Side-chain changes in a minibinder against a lipid A biosynthesis acyltransferase

The target, a Porphyromonas lipid A biosynthesis acyltransferase or possibly one domain of it: MDHNLQIAFPELTKEERRKIAKDFYSYFCDLILEAPRMMTWSEEEMKEHITFEGIEQILEDAAGGRNFTLYIGHYGQWEWIPSIALWLPGVTCAQIYSQLHDPVSDKVILANRQAHGSKSVEMRDTLRYVLSARQSGKPFGVGYVADQSPSSDKLHHYIDFFGRQVPTHVGAEKITRRLGLSAYFLDMHRERRGYWRVRVVEMPYDMEDDQGDFSLTQQFYVLLEEMIRREPAYYLWSHKRFKYEKR

The starting binder, 69 residues long: SPRERAKREIRELIRKARESGGRRRLFREYAARALAIVKDHFDELDDDDLDEILEWFEDLRDHFYDFLR

Co-folded model of the target and the binder:
Amino acid sequence: MDHNLQIAFPELTKEERRKIAKDFYSYFCDLILEAPRMMTWSEEEMKEHITFEGIEQILEDAAGGRNFTLYIGHYGQWEWIPSIALWLPGVTCAQIYSQLHDPVSDKVILANRQAHGSKSVEMRDTLRYVLSARQSGKPFGVGYVADQSPSSDKLHHYIDFFGRQVPTHVGAEKITRRLGLSAYFLDMHRERRGYWRVRVVEMPYDMEDDQGDFSLTQQFYVLLEEMIRREPAYYLWSHKRFKYEKR
Amino acid sequence: SPRERAKREIRELIRKARESGGRRRLFREYAARALAIVKDHFDELDDDDLDEILEWFEDLRDHFYDFLR
């Protein structure tokens, strides 16, 4: 953890970084206990614990026949973001996941994420799912928790994050541009313990001018960095994000 | 040493939380007590101690999902 904090905040003292770490431990304990609560909540209860500001941007796009991508970081209570489906009536919502655990643990996690109307789609099936969803003619959106490092054998693309060149996945951008989807960043704020507010932030791009430089992915990391700098304690610092950085 | 005693207490409370089974109230109590010791002894724990304790909490999270099945 401190290694990540030294890289991200070279201007901070050891004491200041330790304060962030202390607040992170408090947050992480809450995160463990909060995440599965949504499985037992009614729709009304879920809407009390997480709200989505600026959702009308997405609804206007959907009404105009434009589908969308949601960019999400491992920040705050990201496990509750699939509940966005409750604010998007008539829209098919999917959240992309990677199978990382044994089948029993994955089943419980997926049940939690699907409790309020979002479908979980395994990463390898993303393109097939999105093409099928487009064929249905119904409005749809696809969410990606897109901030973790690729495996060591897939270090093909690099972006700027906290002044470092780090490898990244770009699959969300490839699909977004291929299908002409709108892109949104989900900017998460903690109101108080157990209560989160998400601001829907537009990620503009030129659909007719793809320079192959992955500018949407870079825009995501700029927004993610800004969110982290606002409250660093709510980012998942246990992930070794800088391990494969380019020097 | 205060450092070693704090680490032993944290590890024991994490173990008790893991072993609480489906008793969510006991799980929360033990996890919260472990966190309180981390906070109270934070200045005595070095960065390696904190990384080790973080791994214990991450493992506890994974076992907590097993209790929900």

The site is mostly helical, covering the target's stretch from Lys14 to Thr40, the region from His101 to Asn112, and nearby residues such as Met1 and Ser238. The binder meets it with its second and third helices. All structures and effects described here come from computation, and none is measured. Each variant carries two binder substitutions and is compared with the running best, initially the starting design.

The first variant combines Phe27Lys in helix 2 with Tyr65Phe in helix 3. Phe27 rests on target Ile32 and Leu33, and Tyr65 on target Pro36, Val108 and Ile109. Predicted binding is weaker, and no reliable pose emerges. Placing a charge against nonpolar residues or removing the tyrosine hydroxyl could each be responsible.

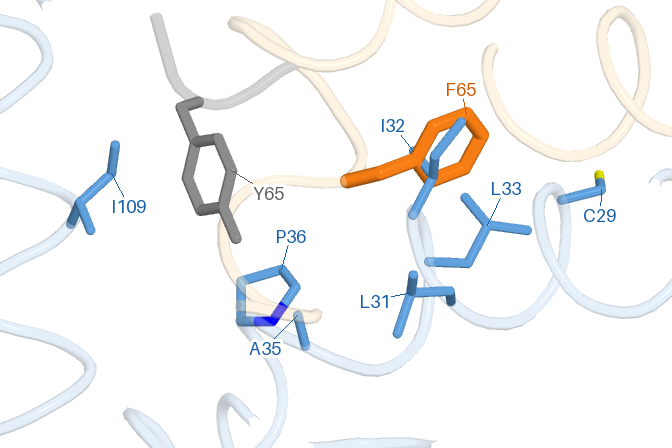
Tyr65Phe laid onto the earlier pose near target Pro36 and Ile109, with the old side chain gray, the new one orange and target residues blue. Only one of the repeated predictions is pictured each time, with dashes for its possible hydrogen bonds; the discussion ignores those that don't recur across predictions.

Glu58Arg and Tyr65Ile both alter helix 3. Glu58 lies against target Phe28 and hydrogen-bonds to target Ser238, while Tyr65 covers the patch around target Pro36. The pair weakens predicted binding and leaves the pose uncertain. Arginine may suit the serine less well than a carboxylate does, and isoleucine has less reach than tyrosine.

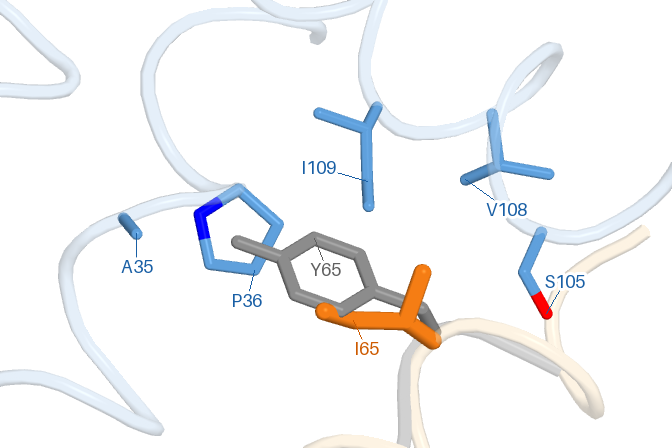
Tyr65Ile laid onto the earlier pose beside target Pro36, Val108 and Ile109.

Next come Asp47Val and Ile53Val, also in helix 3. Asp47 forms salt bridges with target Lys14 and Arg18, despite sitting near target Asp2, and Ile53 touches target Tyr25. Predicted binding is much weaker, with no trustworthy pose. Valine cannot form salt bridges, making position 47 the likelier cause.

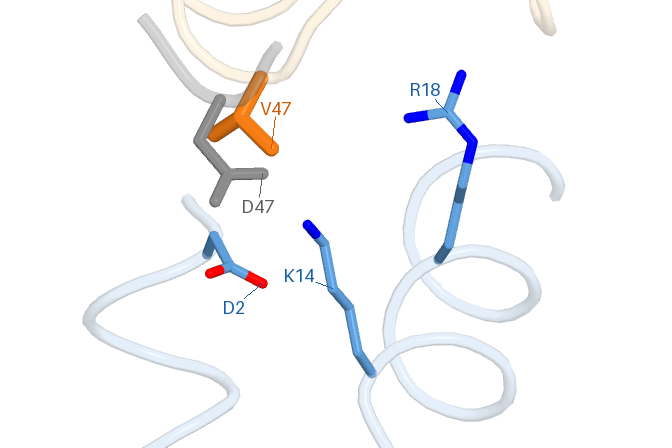
Asp47Val with target Asp2, Lys14 and Arg18.

Phe42Trp in helix 2 is paired with Asp62Glu in helix 3. Phe42 lies across target Arg18, Ala21 and Lys22, whereas Asp62 has no steady partner. Predicted binding is stronger, and this variant becomes the running best, with both substitutions carried forward. Trp42 keeps the old contacts and adds target Tyr25, while Glu62 reaches target His101. Either the broader ring or the longer acid could account for the gain.

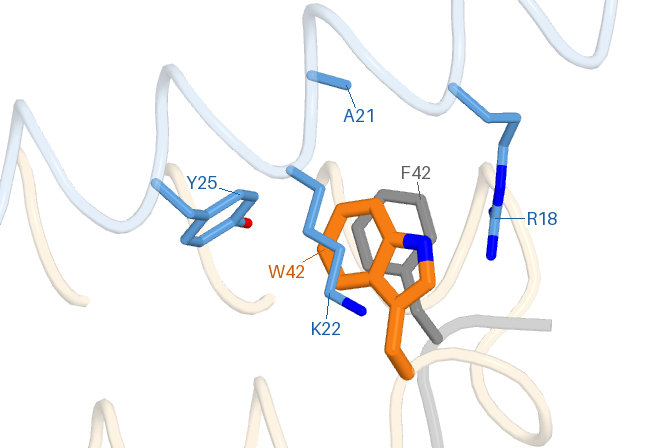
Phe42Trp among target Arg18, Ala21, Lys22 and Tyr25.

Asp47Glu lengthens the acid that bridges target Lys14 and Arg18, and Arg61Leu replaces a helix 3 residue lying on target Phe28 and Ile32. Binding is predicted to be weaker. The pose shifts, Glu47 loses its bridge to Arg18, and Leu61 no longer reaches Phe28. Binder Lys39 also loses its hydrogen bond to target Ser26. Side-chain length may matter at either position.

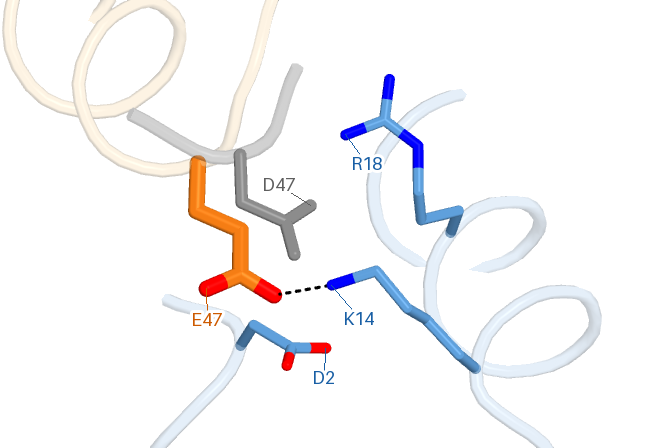
Asp47Glu beside target Asp2, Lys14 and Arg18.

Arg28Tyr and Leu50Tyr introduce an aromatic ring in each contacting helix. Arg28 touches target Leu33, and Leu50 packs against target Tyr25 and hydrogen-bonds to it through the backbone. The result is much weaker predicted binding and an unresolved pose. Crowding beside Tyr25 is plausible, though the other substitution may contribute.

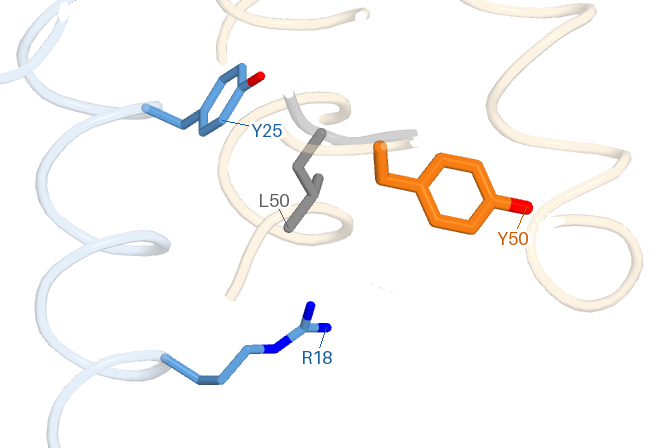
Leu50Tyr laid onto the earlier pose near target Arg18 and Tyr25.

Leu50Asp changes the same neighbor of target Tyr25, and Glu58Leu replaces the acid that contacts target Phe28 and Ser238. Predicted binding becomes far weaker, and the binder cannot be placed with confidence. Both changes look chemically mismatched: aspartate puts a charge against an aromatic ring, and a leucine side chain cannot hydrogen-bond to serine.

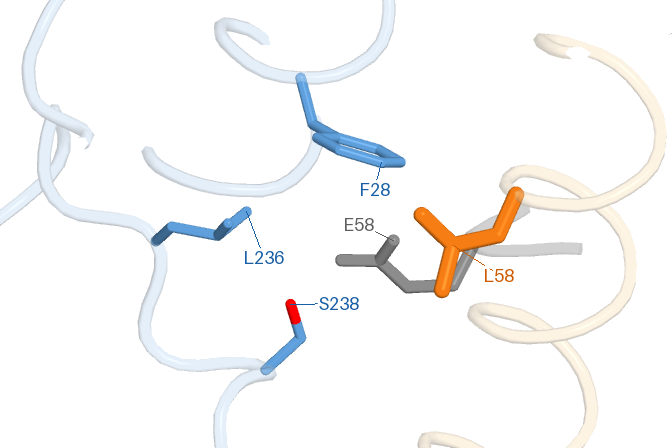
Ala31 is not drawn in this view of Glu58Leu with target Phe28, Leu236 and Ser238.

Ala31Val in helix 2 comes with Phe64Val in helix 3. Ala31 only grazes target Cys29, while Phe64 rests on target Pro36. Predicted binding is much stronger, so both substitutions enter the running best. Val31 packs against target Cys29 and Leu33, Val64 sits lightly by target Ile32 and Pro36, and binder Phe57 gains contact with Cys29 and Ile32. Filling a gap at 31, trimming bulk at 64, or both may let the helices settle closer.

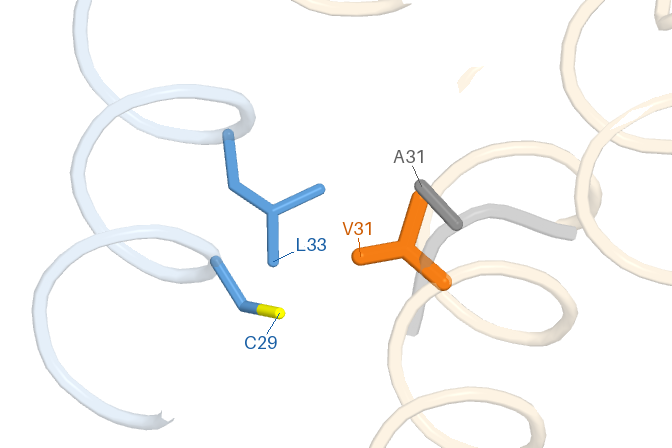
Ala31Val against target Cys29 and Leu33.

Arg61Trp and Tyr65Lys follow. In the running best, Arg61 lies along target Phe28, Leu31 and Ile32, and Tyr65 supplements its packing with a hydrogen bond to target Asn112. This variant is predicted to bind far more weakly. Trp61 adds target Ala35 and Glu79, but Lys65 touches only target Ser105 and Val108, and binder Asp66 loses its hydrogen bond to Ser105. The extra packing at 61 apparently cannot offset the lost tyrosine, and the bulky ring may itself be a burden.

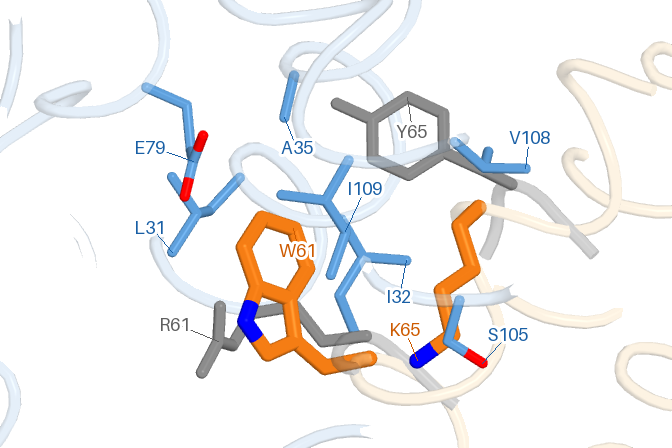
Arg61Trp and Tyr65Lys near target Leu31, Ile32, Glu79, Ser105 and Val108.

Asp66Glu and Arg69Gln alter the binder's C-terminal end. Asp66 hydrogen-bonds to target Ser105, and Arg69 brushes target Val104 and Val108. Predicted binding is about the same, and neither is kept. Glu66 retains only a faint contact with Ser105, while Gln69 packs on Val108. These changes may be minor, or they may cancel.

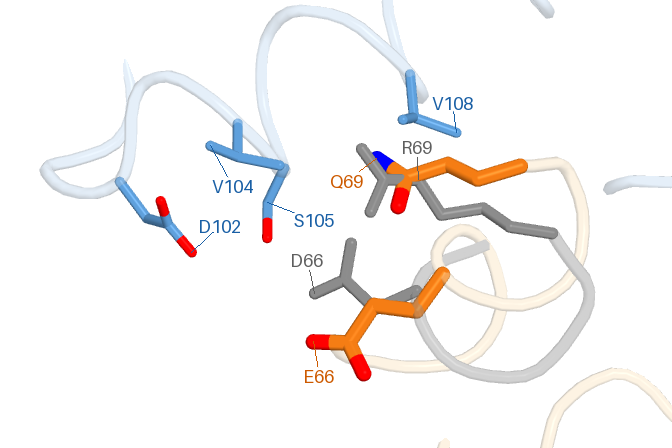
Asp66Glu and Arg69Gln by target Val104, Ser105 and Val108.

Tyr65Lys is then combined with Arg69Gln, replacing the ring by target Pro36 and Asn112 and the arginine skimming target Val104 and Val108. Weaker binding is predicted. Lys65 forms a salt bridge with target Glu79 and touches target Ile109, but loses the tyrosine's other contacts. Gln69 has no steady partner. Since Arg69Gln was tolerated in the previous pairing, losing the tyrosine is the probable cause.

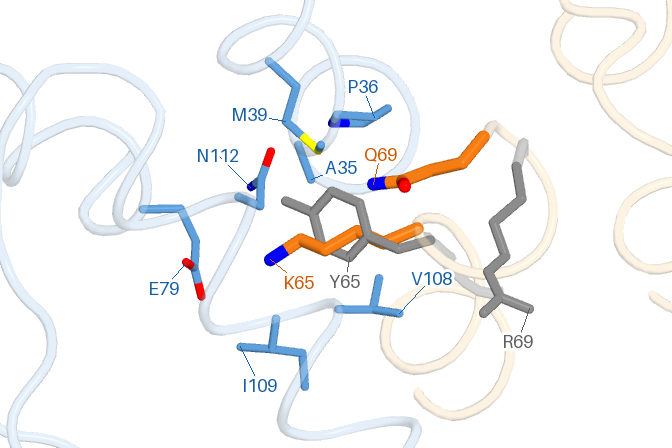
Tyr65Lys and Arg69Gln with target Pro36, Glu79, Val108, Ile109 and Asn112.

Asp43Thr in helix 2 accompanies His63Asp in helix 3. Asp43 scarcely meets target Arg18, and His63 has no lasting target contact. Predicted binding is essentially unchanged, and the running best stands. The replacements are just as detached, which suggests that both positions lie outside the working interface.

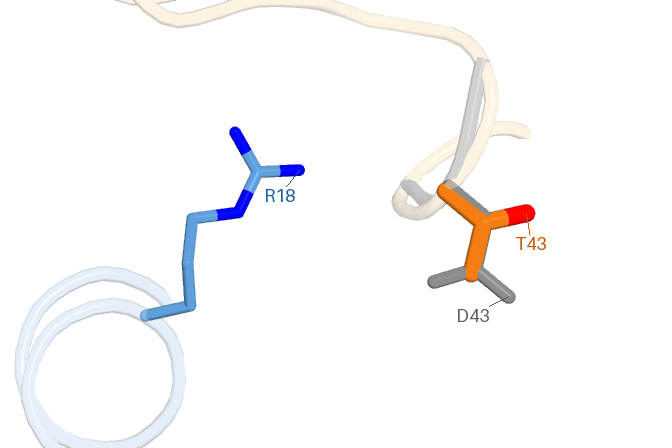
Asp43Thr near target Arg18.

Asp46Met changes a loop residue that grazes target Arg18, and Leu50Ile reshapes the side chain on target Tyr25. Predicted binding holds level, so neither is adopted. Met46 stays peripheral, while Ile50 keeps the Tyr25 contacts and adds Arg18. Position 50 seems to accept another aliphatic residue of similar size.

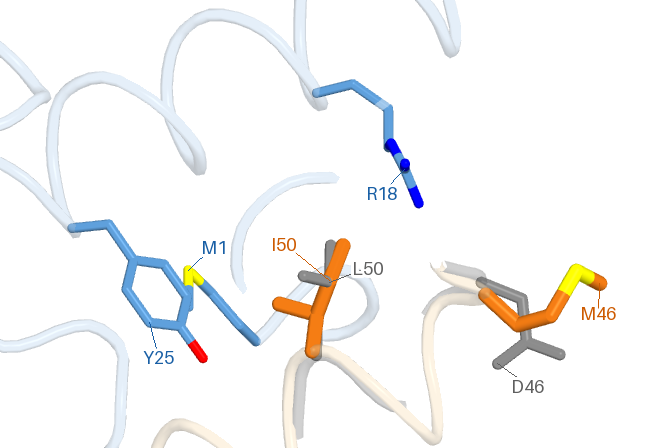
Asp46Met and Leu50Ile with target Met1, Arg18 and Tyr25.

Leu50Ile returns alongside Leu54Ala in helix 3. Leu50 adjoins target Tyr25, and Leu54 nests among target Met1, Phe24, Tyr25, Phe28 and Ser238. Here predicted binding is much weaker. Ala54 keeps only the backbone hydrogen bond to Tyr25, and Ile50 shifts its packing to Met1. Because Leu50Ile was tolerated before, the emptied pocket at 54 is the likely reason.

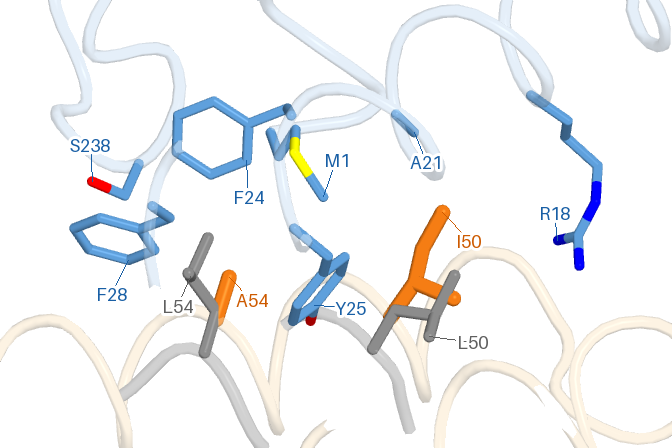
Leu50Ile and Leu54Ala among target Met1, Phe24, Tyr25, Phe28 and Ser238.

Ile53Val shortens a side chain on target Tyr25, and Arg69Tyr replaces the terminal residue loosely touching target Val104 and Val108. Little changes in predicted binding, and the running best remains. Val53 still meets Tyr25, which supports attributing the earlier loss to Asp47Val. Tyr69 packs on target Pro36, Met39 and Val108 and hydrogen-bonds to the Pro36 backbone. Binder Leu68 loses Pro36, however, so one contact may simply replace another.

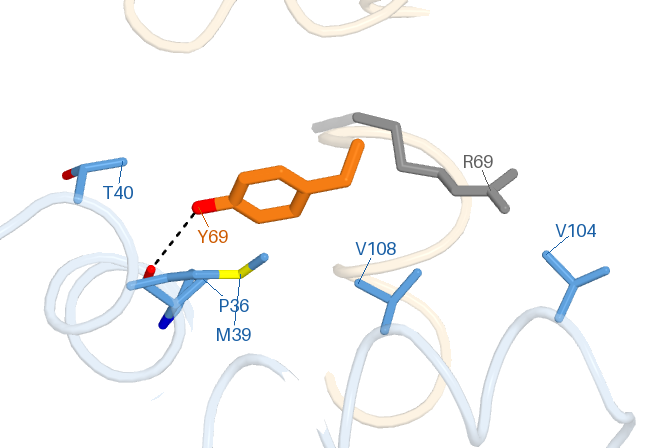
Arg69Tyr beside target Pro36, Met39 and Val108.

Val31Glu is tried with Glu62Arg. Val31 sits on target Cys29 and Leu33, while Glu62 lightly touches target His101 and Ile109. Predicted binding turns out far weaker. Glu31 leaves its patch for target Ile32, Arg62 finds no steady partner, and binder Leu35, Asp66 and Leu68 each lose a contact. A charge at nonpolar position 31 is the more evident mismatch, although the reversal at 62 may contribute.

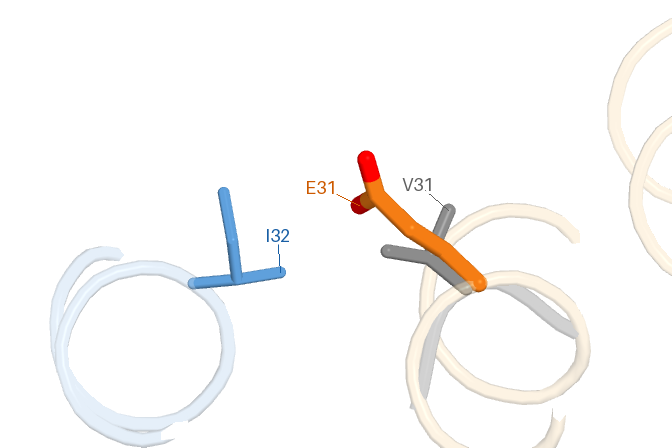
Val31Glu near target Ile32, with the old binder laid onto the new pose.

The best design overall carries Ala31Val, Phe42Trp, Asp62Glu and Phe64Val. Its modelled interface is confident, and its predicted binding is much stronger than that of the start.

Its sequence: SPRERAKREIRELIRKARESGGRRRLFREYVARALAIVKDHWDELDDDDLDEILEWFEDLREHVYDFLR

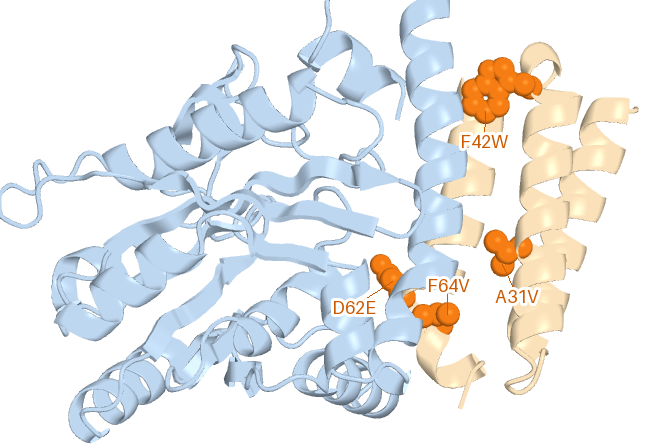
The final complex, with the target pale blue, the binder pale orange and side chains that differ from the start as orange spheres.

The predictions favor a binder that covers the target's Tyr25, Phe28, Cys29, Ile32 and Leu33 with well-fitted nonpolar side chains. On the binder, that means leucine at 54, leucine or isoleucine at 50 and valine at 31, supported by Phe27, Leu35 and Phe57. Tryptophan at 42, glutamate at 62 and valine at 64 belong to the favored combinations, though none was tested alone. Around this core, the predictions favor binder Asp47 facing target Lys14 and Arg18, Glu58 bonding to target Ser238, Arg61 lying along target Phe28 and Ile32, and Tyr65 spanning target Pro36 and Asn112. Binder positions 43, 46, 63, 66 and 69 appear tolerant, as does valine at 53. The changes to avoid, judging from these paired substitutions, are charges in the nonpolar core, a large ring at 50, a small residue at 54, and replacement of Asp47 or Tyr65, even by a close chemical relative.